Target, the coenzyme Q-binding protein COQ10 START domain-containing protein from Agaricaceae (possibly one domain of it): MWPFLLDRTVTINKRMRGTASQVTEILYDVHEWCRLHPFVNKVEQDPDVPHRYKITDRLSGPWHLWEYDNSIHAVFTRQEDERGQGVNVSVTLPQTTVFPKLENQLRVKETETPGIVEVSEVVEMRALFLLLPYIVNKLTSSHRLILDRLAEKIEGANERDADAAE
Starting binder, an 82-residue minibinder: MKKIELTEEQKAAILKAPENGLFSPMGVKATYDPKTDIVTARLYDMEDIDDPDAEPYDVVEMSAEDFLKLFAIAMENLNGPY

The two are predicted to dock like this:
Amino acid sequence: MWPFLLDRTVTINKRMRGTASQVTEILYDVHEWCRLHPFVNKVEQDPDVPHRYKITDRLSGPWHLWEYDNSIHAVFTRQEDERGQGVNVSVTLPQTTVFPKLENQLRVKETETPGIVEVSEVVEMRALFLLLPYIVNKLTSSHRLILDRLAEKIEGANERDADAAE
Amino acid sequence: MKKIELTEEQKAAILKAPENGLFSPMGVKATYDPKTDIVTARLYDMEDIDDPDAEPYDVVEMSAEDFLKLFAIAMENLNGPY
């Protein structure tokens, strides 16, 4: 191992009103899940490798004069463990020398309170020490936003269904 | 991605980084000991970087030569896709 690559693991949790099934319907649909991510422009399933996707972000160049696509590859694997049902996401970034590992584990389970579920995400990273704190800060902020959007989507749908039943 | 070659002036400024605050926006505090020629990099959660009582979550030591090479590699990648 190159001695200046360091490991860091972070955990993000979010409680939301809904069912585990409502959450897994979104987690198991890569296109739906990726729509919650900021800046995602395109999601393409790999024609030769099942469960592998090319995800393209739309990024702005200096002074907003240029826009360009940034692409990563992700493999989605359904997984269940003691934290609940969910997916593992193995991400391959273009800068493998300085950021060789990004692994996400998303899980949902029912809580002791009926109608409340907890979604947890464990993010495992290996990166160059100079970059690691910055990467952790950026990933934590964006992934909290993604979980907030997931909660809004599920809770909003349930509110509309309750209103319609009235 | 463009390869970065550091000048001698840039190298000296980078080794004085704690005095300049150069690495604080990245969550790193680096100190250089000229007696040993060793750089010590202390990594913090970004929320802790301005807390004088916070403990780093990791500490890395290396030669000044290695540190400067790795700084150049990091700068080449910092404004890239991620």
């Amino acid at each position: 191992m190159w001695p200046f690559l360091l490991d860091r693991t972070v955990t993000i949790n979010k409680r939301m009103r809904g069912t585990a099934s409502q959450v897994t319907e979104i987690l198991y649909d890569v296109h739906e899940w990726c729509r919650l991510h900021p800046f995602v422009n395109k999601v393409e399933q790999d024609p030769d490798v099942p469960h592998r996707y090319k995800i393209t972000d739309r990024l702005s160049g200096p002074w907003h004069l240029w826009e360009y696509d940034n692409s990563i590859h992700a493999v989605f694997t359904r997984q269940e463990d003691e934290r609940g049902q969910g997916v593992n996401v193995s991400v391959t970034l273009p800068q493998t020398t300085v950021f060789p590992k990004l692994e996400n584990q998303l899980r949902v389970k029912e809580t002791e309170t009926p109608g409340i579920v907890e979604v947890s995400e464990v993010v495992e990273m290996r990166a160059l020490f100079l970059l690691l704190p910055y990467i952790v800060n950026k990933l934590t902020s964006s992934h909290r936003l993604i979980l907030d959007r997931l909660a809004e989507k599920i809770e909003g749908a349930n509110e509309r269904d309750a209103d319609a039943a009235e | 991605m463009k390869k970065i070659e550091l000048t001698e002036e840039q190298k000296a400024a980078i080794l004085k980084a704690p005095e300049n605050g150069l690495f604080s926006p990245m969550g790193v505090k680096a100190t250089y000991d000229p007696k040993t020629d060793i750089v010590t990099a202390r990594l913090y959660d970004m929320e802790d970087i301005d807390d004088p009582d916070a403990e780093p979550y990791d500490v890395v030591e290396m030669s000044a030569e290695d540190f400067l090479k790795l700084f150049a590699i990091a700068m080449e990648n910092l404004n890239g896709p991620y």

The binder sits on a largely nonpolar face of the target. At its heart is the stretch Phe129, Leu130, Leu131, Leu132, Pro133 and Tyr134, which runs from a loop into a helix; Phe4 and Leu6 add to the greasy surface. Polar groups are present too, among them Arg8, Asn70, Gln95, Asn137 and Lys138. The starting binder meets this face with strand residues such as Leu43, Val60 and Met62, helix residues such as Phe67 and Leu70, and a salt bridge from Asp45 to Arg8.

All structures and binding changes here are predicted by computation, not measured. Each mutant is compared with the current lead, at first the starting binder, and replaces it only if it is predicted to be better.

Problem: Leu43 lies in the binder's second strand. The mutant L43S replaces a greasy side chain with a small polar one. Is predicted binding stronger or weaker?

Solution: Predicted binding is far weaker, so the starting binder remains the current lead. Leu43 packs against target Phe129 and Pro133. With Ser43 the model finds no reliable placement for the binder, so there are no new contacts to read. Serine probably offers too little nonpolar surface to these two neighbours.

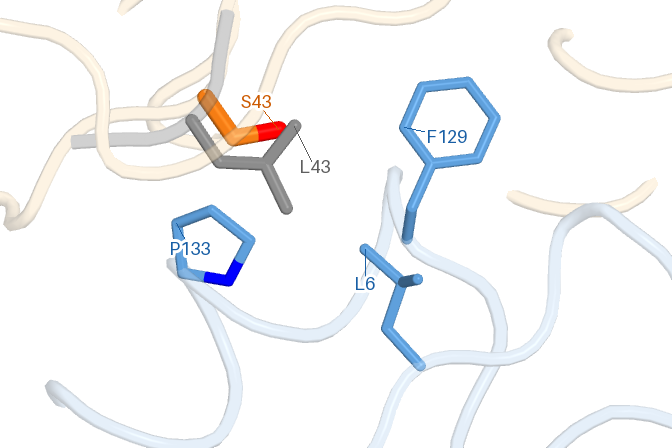
L43S, with the old side chain in gray, the new one in orange and target residues Leu6, Phe129 and Pro133 in blue. The close-ups each come from a single predicted structure, whose polar contacts are dashed; the text follows the consensus of the predictions, so the two can differ.

Problem: The mutant M26L/I73L/G80L/Y82L places leucine at four sites: a loop, the second helix, and two positions in the C-terminal tail. Does it help?

Solution: It outperforms the starting binder in silico and becomes the current lead. Met26 packs on Leu130; Leu26 instead meets Trp63 and Tyr134, with a backbone-to-backbone hydrogen bond to Tyr134. Ile73 only grazes Trp2 and Val98, whereas Leu73 packs on both and on Thr97. Gly80 has no steady contact, but Leu80 reaches Leu131. Position 82 changes little, from grazing Gln95 to grazing Leu59. Elsewhere, Tyr57 gains Pro133 and Leu78 loses Tyr134. Extra nonpolar contact is a plausible reason, but the four mutations cannot be credited separately.

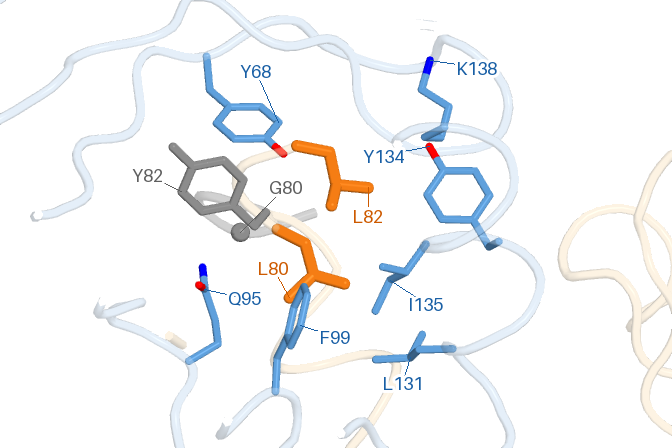
Y82L and G80L, with the old binder laid onto the new pose, near target residues Gln95, Leu131, Tyr134 and Ile135.

Problem: Position 43 comes up again, now as L43V, which keeps the side chain nonpolar but shortens it. What happens to predicted affinity?

Solution: Predicted affinity stays about the same, so the lead keeps Leu43. Val43 still packs on Phe129 and Pro133 and adds Leu6, while Met46 gains Pro133. Against that, Phe23 loses Leu130, and Leu26 loses both its packing and its backbone hydrogen bond with Tyr134. The gains and losses may roughly cancel.

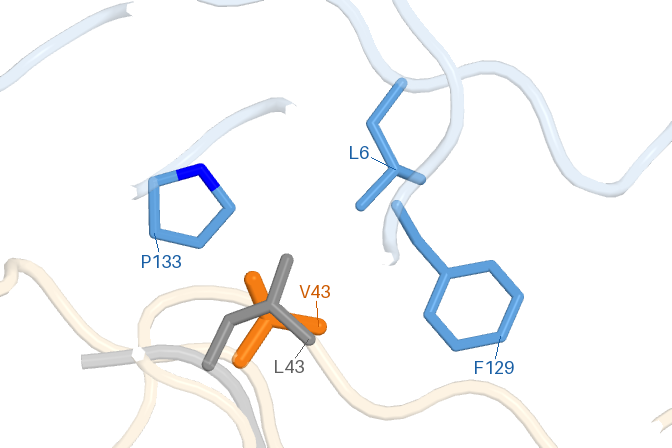
L43V beside target residues Leu6, Phe129 and Pro133.

Problem: Phe67 sits in the second helix. F67W trades one aromatic ring for a larger one. Is it expected to help or hurt?

Solution: It is expected to hurt, and the current lead stands. Phe67 packs on Phe129; Trp67 packs on Phe129 and Leu130, so the local contact actually grows. Phe23 loses Leu130 and Leu26 loses its backbone hydrogen bond with Tyr134, but L43V showed the same losses and broke even. The contacts therefore do not explain this result.

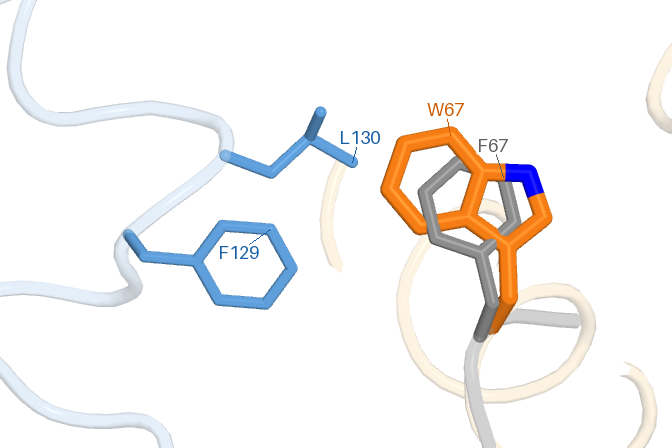
F67W with target residues Phe129 and Leu130.

Problem: The final residue, Leu82, becomes aromatic in the mutant L82F. Does computed binding go up or down?

Solution: Neither: computed binding barely moves, and Leu82 is retained. Leu82 merely grazes Leu59, whereas Phe82 packs on Phe99, Ile135 and Lys138. More contact brings no predicted gain here, and the contacts do not show why.

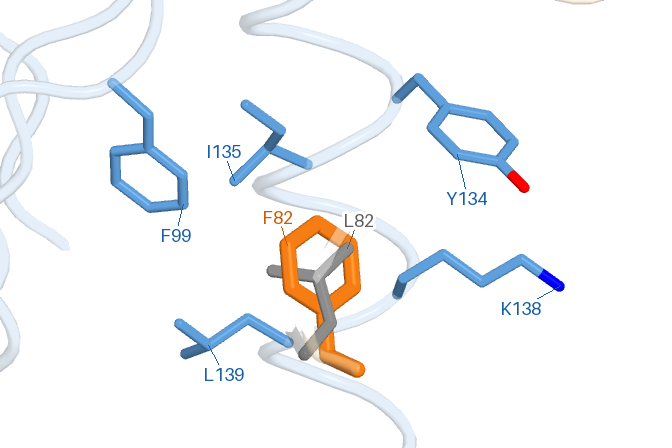
L82F at the binder's tail, near target residues Phe99, Ile135 and Lys138.

Problem: A41W/E61W puts a tryptophan into each of two strands, replacing tiny Ala41 and charged Glu61. Does the mutant beat the current lead?

Solution: No, it underperforms badly in silico, and the lead is unchanged. Ala41 packs on Phe129, and Glu61 only grazes Phe4. With both tryptophans present, the model gives no trustworthy pose. Tryptophan is far bulkier than alanine, so crowding at position 41 is a reasonable guess, but the pair is never separated.

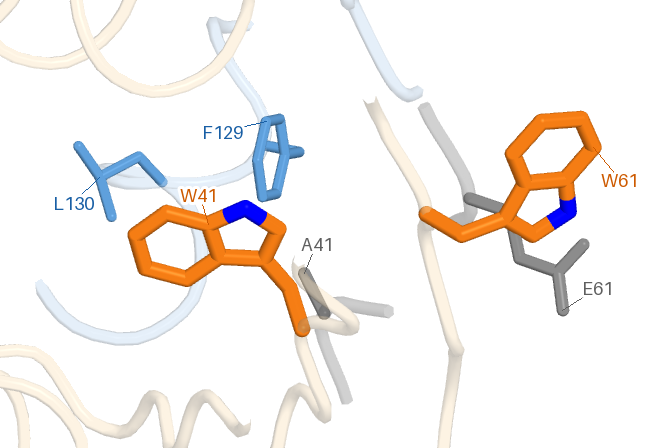
A41W and E61W, with target residues Phe129 and Leu130.

Problem: P25F/D66T changes a loop proline to phenylalanine and a helix aspartate to uncharged threonine. Is predicted binding stronger or weaker?

Solution: Stronger, and this mutant becomes the current lead. Pro25 packs on Trp63, while Phe25 only grazes Leu130. Asp66 grazes Phe4; Thr66 packs on it. Met46 also gains Pro133, though Phe23 loses Leu130, Tyr57 loses Pro133, and Leu26 loses its backbone hydrogen bond with Tyr134. Removing a charge beside Phe4 may help, but the two mutations arrive together and share the credit.

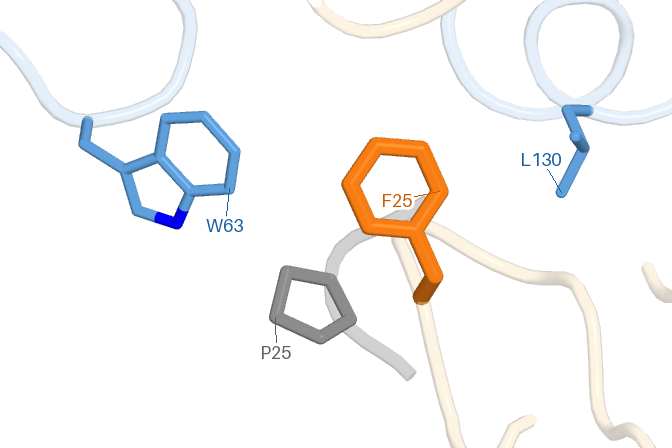
P25F, with the old binder laid onto the new pose, near target residues Trp63 and Leu130.

Problem: A74Y/L82E enlarges a small helix residue and places a negative charge at the tail. Should predicted affinity increase?

Solution: Predicted affinity decreases sharply, so the lead stays. Tyr74 packs on Leu130 and Leu131, just as Ala74 does. Leu82, which in this lead packs on Ile135 and Lys138, gives way to a Glu82 with no steady contact. Phe67 also loses Leu130, Leu80 loses Ile135, and the backbone of Asn79 loses its hydrogen bond to Gln95. Charged glutamate is probably a poor stand-in for leucine beside Ile135, even with Lys138 near, but Tyr74 may share the blame.

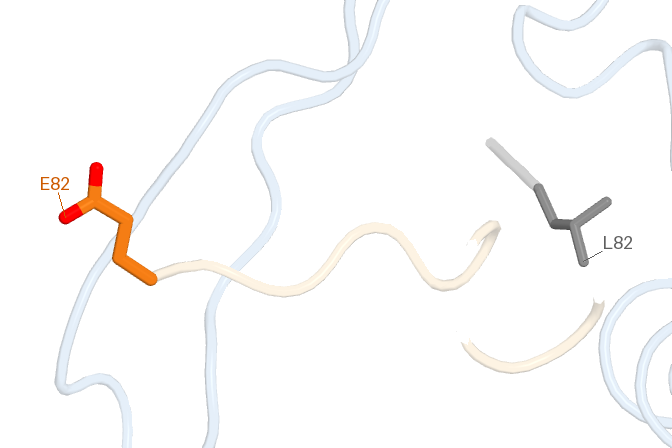
L82E, with the old binder laid onto the new pose; no target residue is close enough to be drawn.

Problem: L43E/M46E/L80G/P81I adds two negative charges, strips one tail side chain and replaces the tail proline. How does it fare?

Solution: Computed binding goes down by a large margin, and the lead is kept. Leu43 packs on Phe129, Leu132 and Pro133; Glu43 keeps only the first and last. Met46 packs on Pro133, Tyr134 and Asn137, but Glu46 just grazes Asn137. Leu80's packing on Gln95 and Ile135 is replaced by a hydrogen bond from the backbone of Gly80 to Asn70. Position 81 moves from Asn70, Ile72 and Leu93 to Gln95 and Ile135, and the whole pose shifts. Charges against a nonpolar surface are a likely burden, though no single mutation can be blamed.

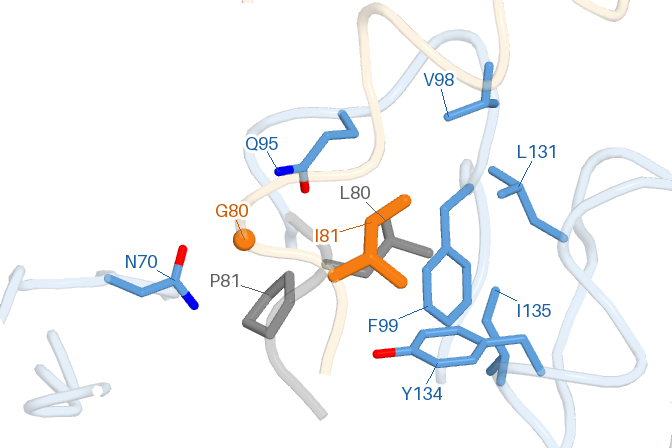
P81I and L80G, with the old binder laid onto the new pose, near target residues Asn70, Gln95 and Ile135.

Problem: In M46Q/F71P, a loop methionine becomes polar and a helix phenylalanine becomes proline. Is the mutant expected to help or hurt?

Solution: It is expected to hurt severely; the current lead survives. Gln46 keeps Asn137 but gives up Pro133 and Tyr134. Position 71 grazes Leu130 before and after. Phe67 loses Leu130, and Leu70 loses Trp2 and Phe4, outweighing new contacts from Phe23, Leu26 and Leu73. Proline often disrupts helices, which may matter here, but the two mutations are not isolated.

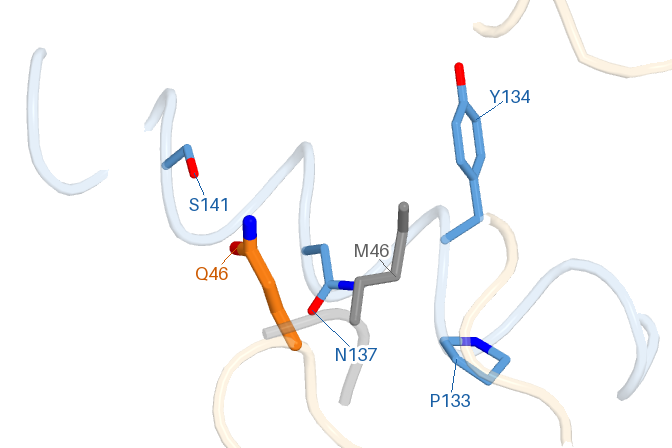
M46Q near target residues Pro133, Tyr134 and Asn137.

Problem: L26G/V28L removes a loop side chain and slightly enlarges a neighbouring one in the first strand. Better or worse than the lead?

Solution: Worse in silico, so neither mutation is carried forward. Leu26 packs on Tyr134, while Gly26 has no steady contact. Leu28 keeps Val28's packing on Leu130 and Pro133 and adds Phe129, yet Met46 loses Pro133. The missing side chain at position 26 is the likelier cause, as an inference from a joint change.

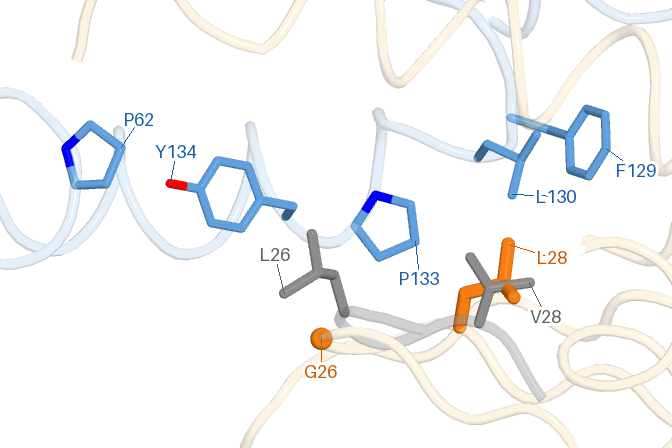
V28L and L26G, with target residues Phe129, Leu130, Pro133 and Tyr134.

Problem: L43W/D45Y introduces two large aromatics, one in the second strand and one in the loop after it. What becomes of predicted binding?

Solution: Predicted binding is much weaker, and the lead holds. Leu43 packs on Phe129, Leu132 and Pro133, and Asp45 forms a salt bridge with Arg8. The mutant has no dependable pose. Tyrosine lacks the negative charge that pairs with Arg8, a probable part of the loss, but Trp43 may contribute as well.

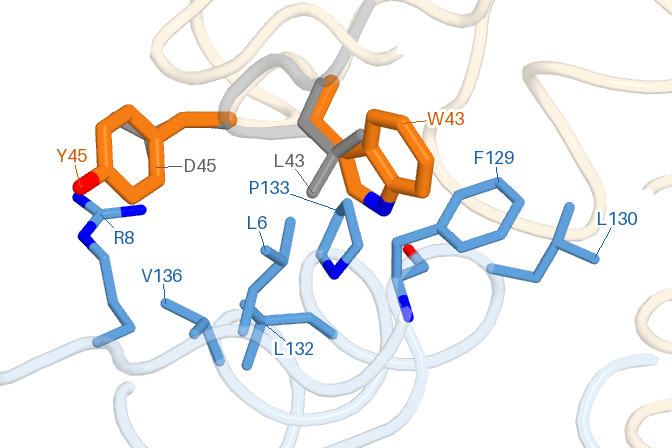
L43W and D45Y, with the variant laid onto the earlier design's pose, near target residues Arg8, Phe129 and Pro133.

Problem: L26W/F67I/M75W/P81S touches a loop, two helix positions and the tail. Does it outperform the lead?

Solution: It underperforms, and the lead remains. Trp26 still packs on Tyr134, and position 75 has no steady contact either way. Phe67 packs on Phe129 and Leu130, but Ile67 holds neither. Pro81's packing on Asn70, Ile72 and Leu93 shrinks to a hydrogen bond between Ser81 and Asn70, while Leu82 gains Phe99. Lost nonpolar contact at 67 and 81 fits the drop, without settling which matters more.

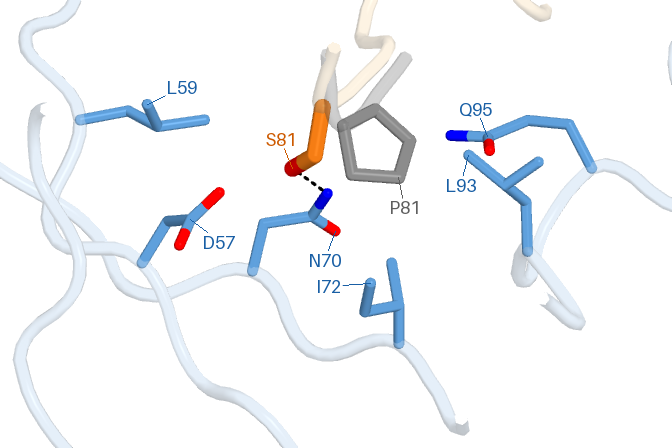
P81S near target residues Asn70, Ile72 and Leu93.

Problem: L82F returns, now tested on a lead that carries Phe25 and Thr66. Does the new background alter its effect?

Solution: Not noticeably: predicted affinity is again about level, and Leu82 stays. Leu82 packs on Ile135 and Lys138. Phe82 packs on Phe99, Lys138 and Leu139, and its backbone hydrogen-bonds to Lys138. Meanwhile Leu80 loses Gln95 and Pro81 loses Asn70, so local gains may be offset nearby.

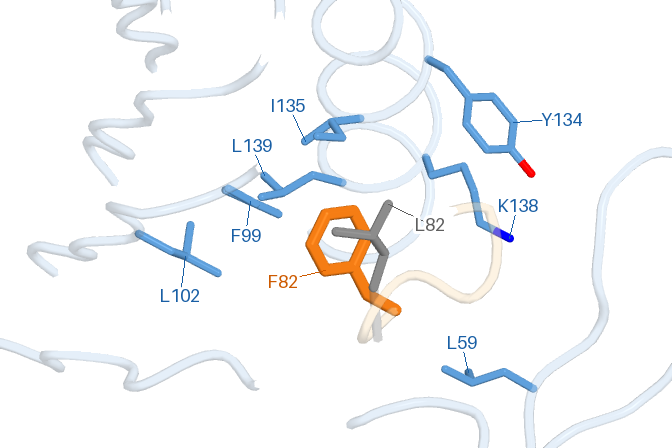
L82F in the newer background, near target residues Phe99, Lys138 and Leu139.

Problem: L43V also gets a second test on this lead. Does it break even again?

Solution: This time it outperforms the lead in silico and replaces it. Val43 gives up Leu132, keeps Phe129 and Pro133, and gains Leu6; Val28 gains Phe129. Phe67 loses Leu130, and the backbone of Asn79 loses its hydrogen bond to Gln95. Valine evidently suits this nonpolar patch, but the contacts do not clearly show why it gains here and only broke even before.

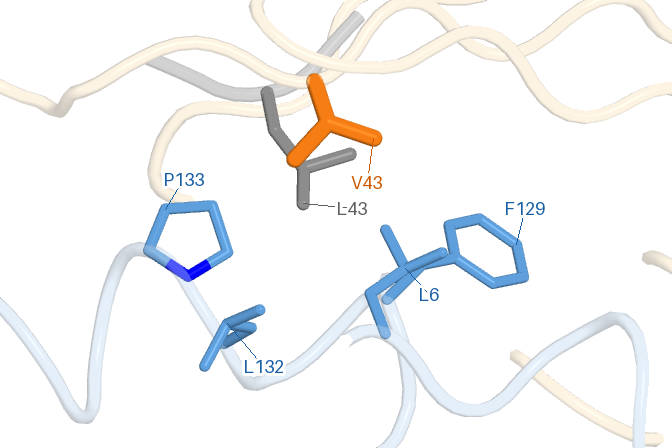
L43V in the newer background, near target residues Leu6, Phe129, Leu132 and Pro133.

Problem: L70P/A74G/N79Q/L82E alters two helix residues and two in the tail. Does computed binding go up or down?

Solution: Far down, leaving the lead in place. Leu70 packs on Met1, Phe4 and Phe129, Ala74 on Leu130 and Leu131, and Leu82 on Ile135 and Lys138; Asn79 only grazes Leu59 and Gln95. The mutant yields no credible pose. Proline and glycine both tend to weaken helices, a plausible cause, but the four mutations cannot be untangled.

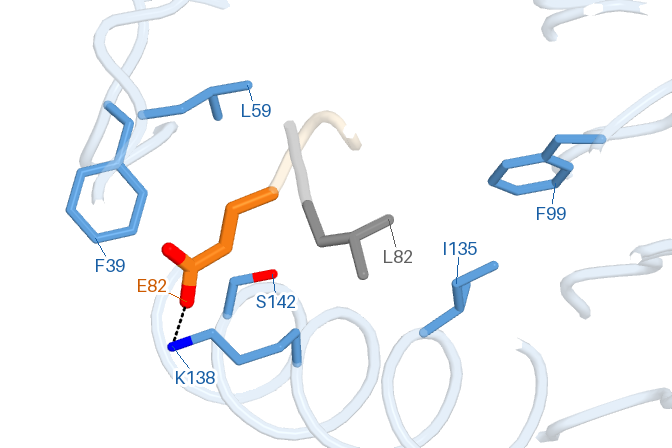
L82E near target residues Phe99, Ile135 and Lys138.

The overall best is therefore the lead carrying P25F, M26L, L43V, D66T, I73L, G80L and Y82L, with predicted binding far stronger than the starting binder's: MKKIELTEEQKAAILKAPENGLFSFLGVKATYDPKTDIVTARVYDMEDIDDPDAEPYDVVEMSAETFLKLFALAMENLNLPL

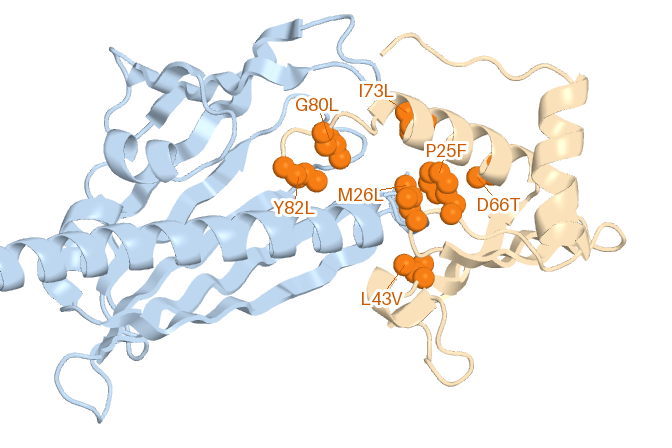
The whole final complex, with the target in pale blue, the binder in pale orange, and the side chains that differ from the start as orange spheres.

What the predictions favor is a nonpolar binder surface against Phe4, Leu6 and the stretch from Phe129 to Tyr134. Position 43 wants a compact greasy side chain: leucine works, valine equals or beats it, and serine alone is severely unfavorable. Glutamate and tryptophan there appear only in failing combinations. Phenylalanine is preferred at 67, since tryptophan alone is worse and isoleucine belongs to a worse group. At 82, leucine and phenylalanine are interchangeable, while glutamate appears in two poor combinations.

Other lessons are more tentative because the mutations came together. Leucines at 26, 73 and 80 belong to a favorable group, as do Phe25 and Thr66. Small Ala41 and Ala74, nonpolar Met46 and Pro81, and helix residues Leu70 and Phe71 look worth keeping, as does Asp45 for its salt bridge with Arg8. What to avoid is charge facing the greasy patch, bulk where alanine sits, and proline within the second helix. Added contact alone is no guarantee of a better prediction.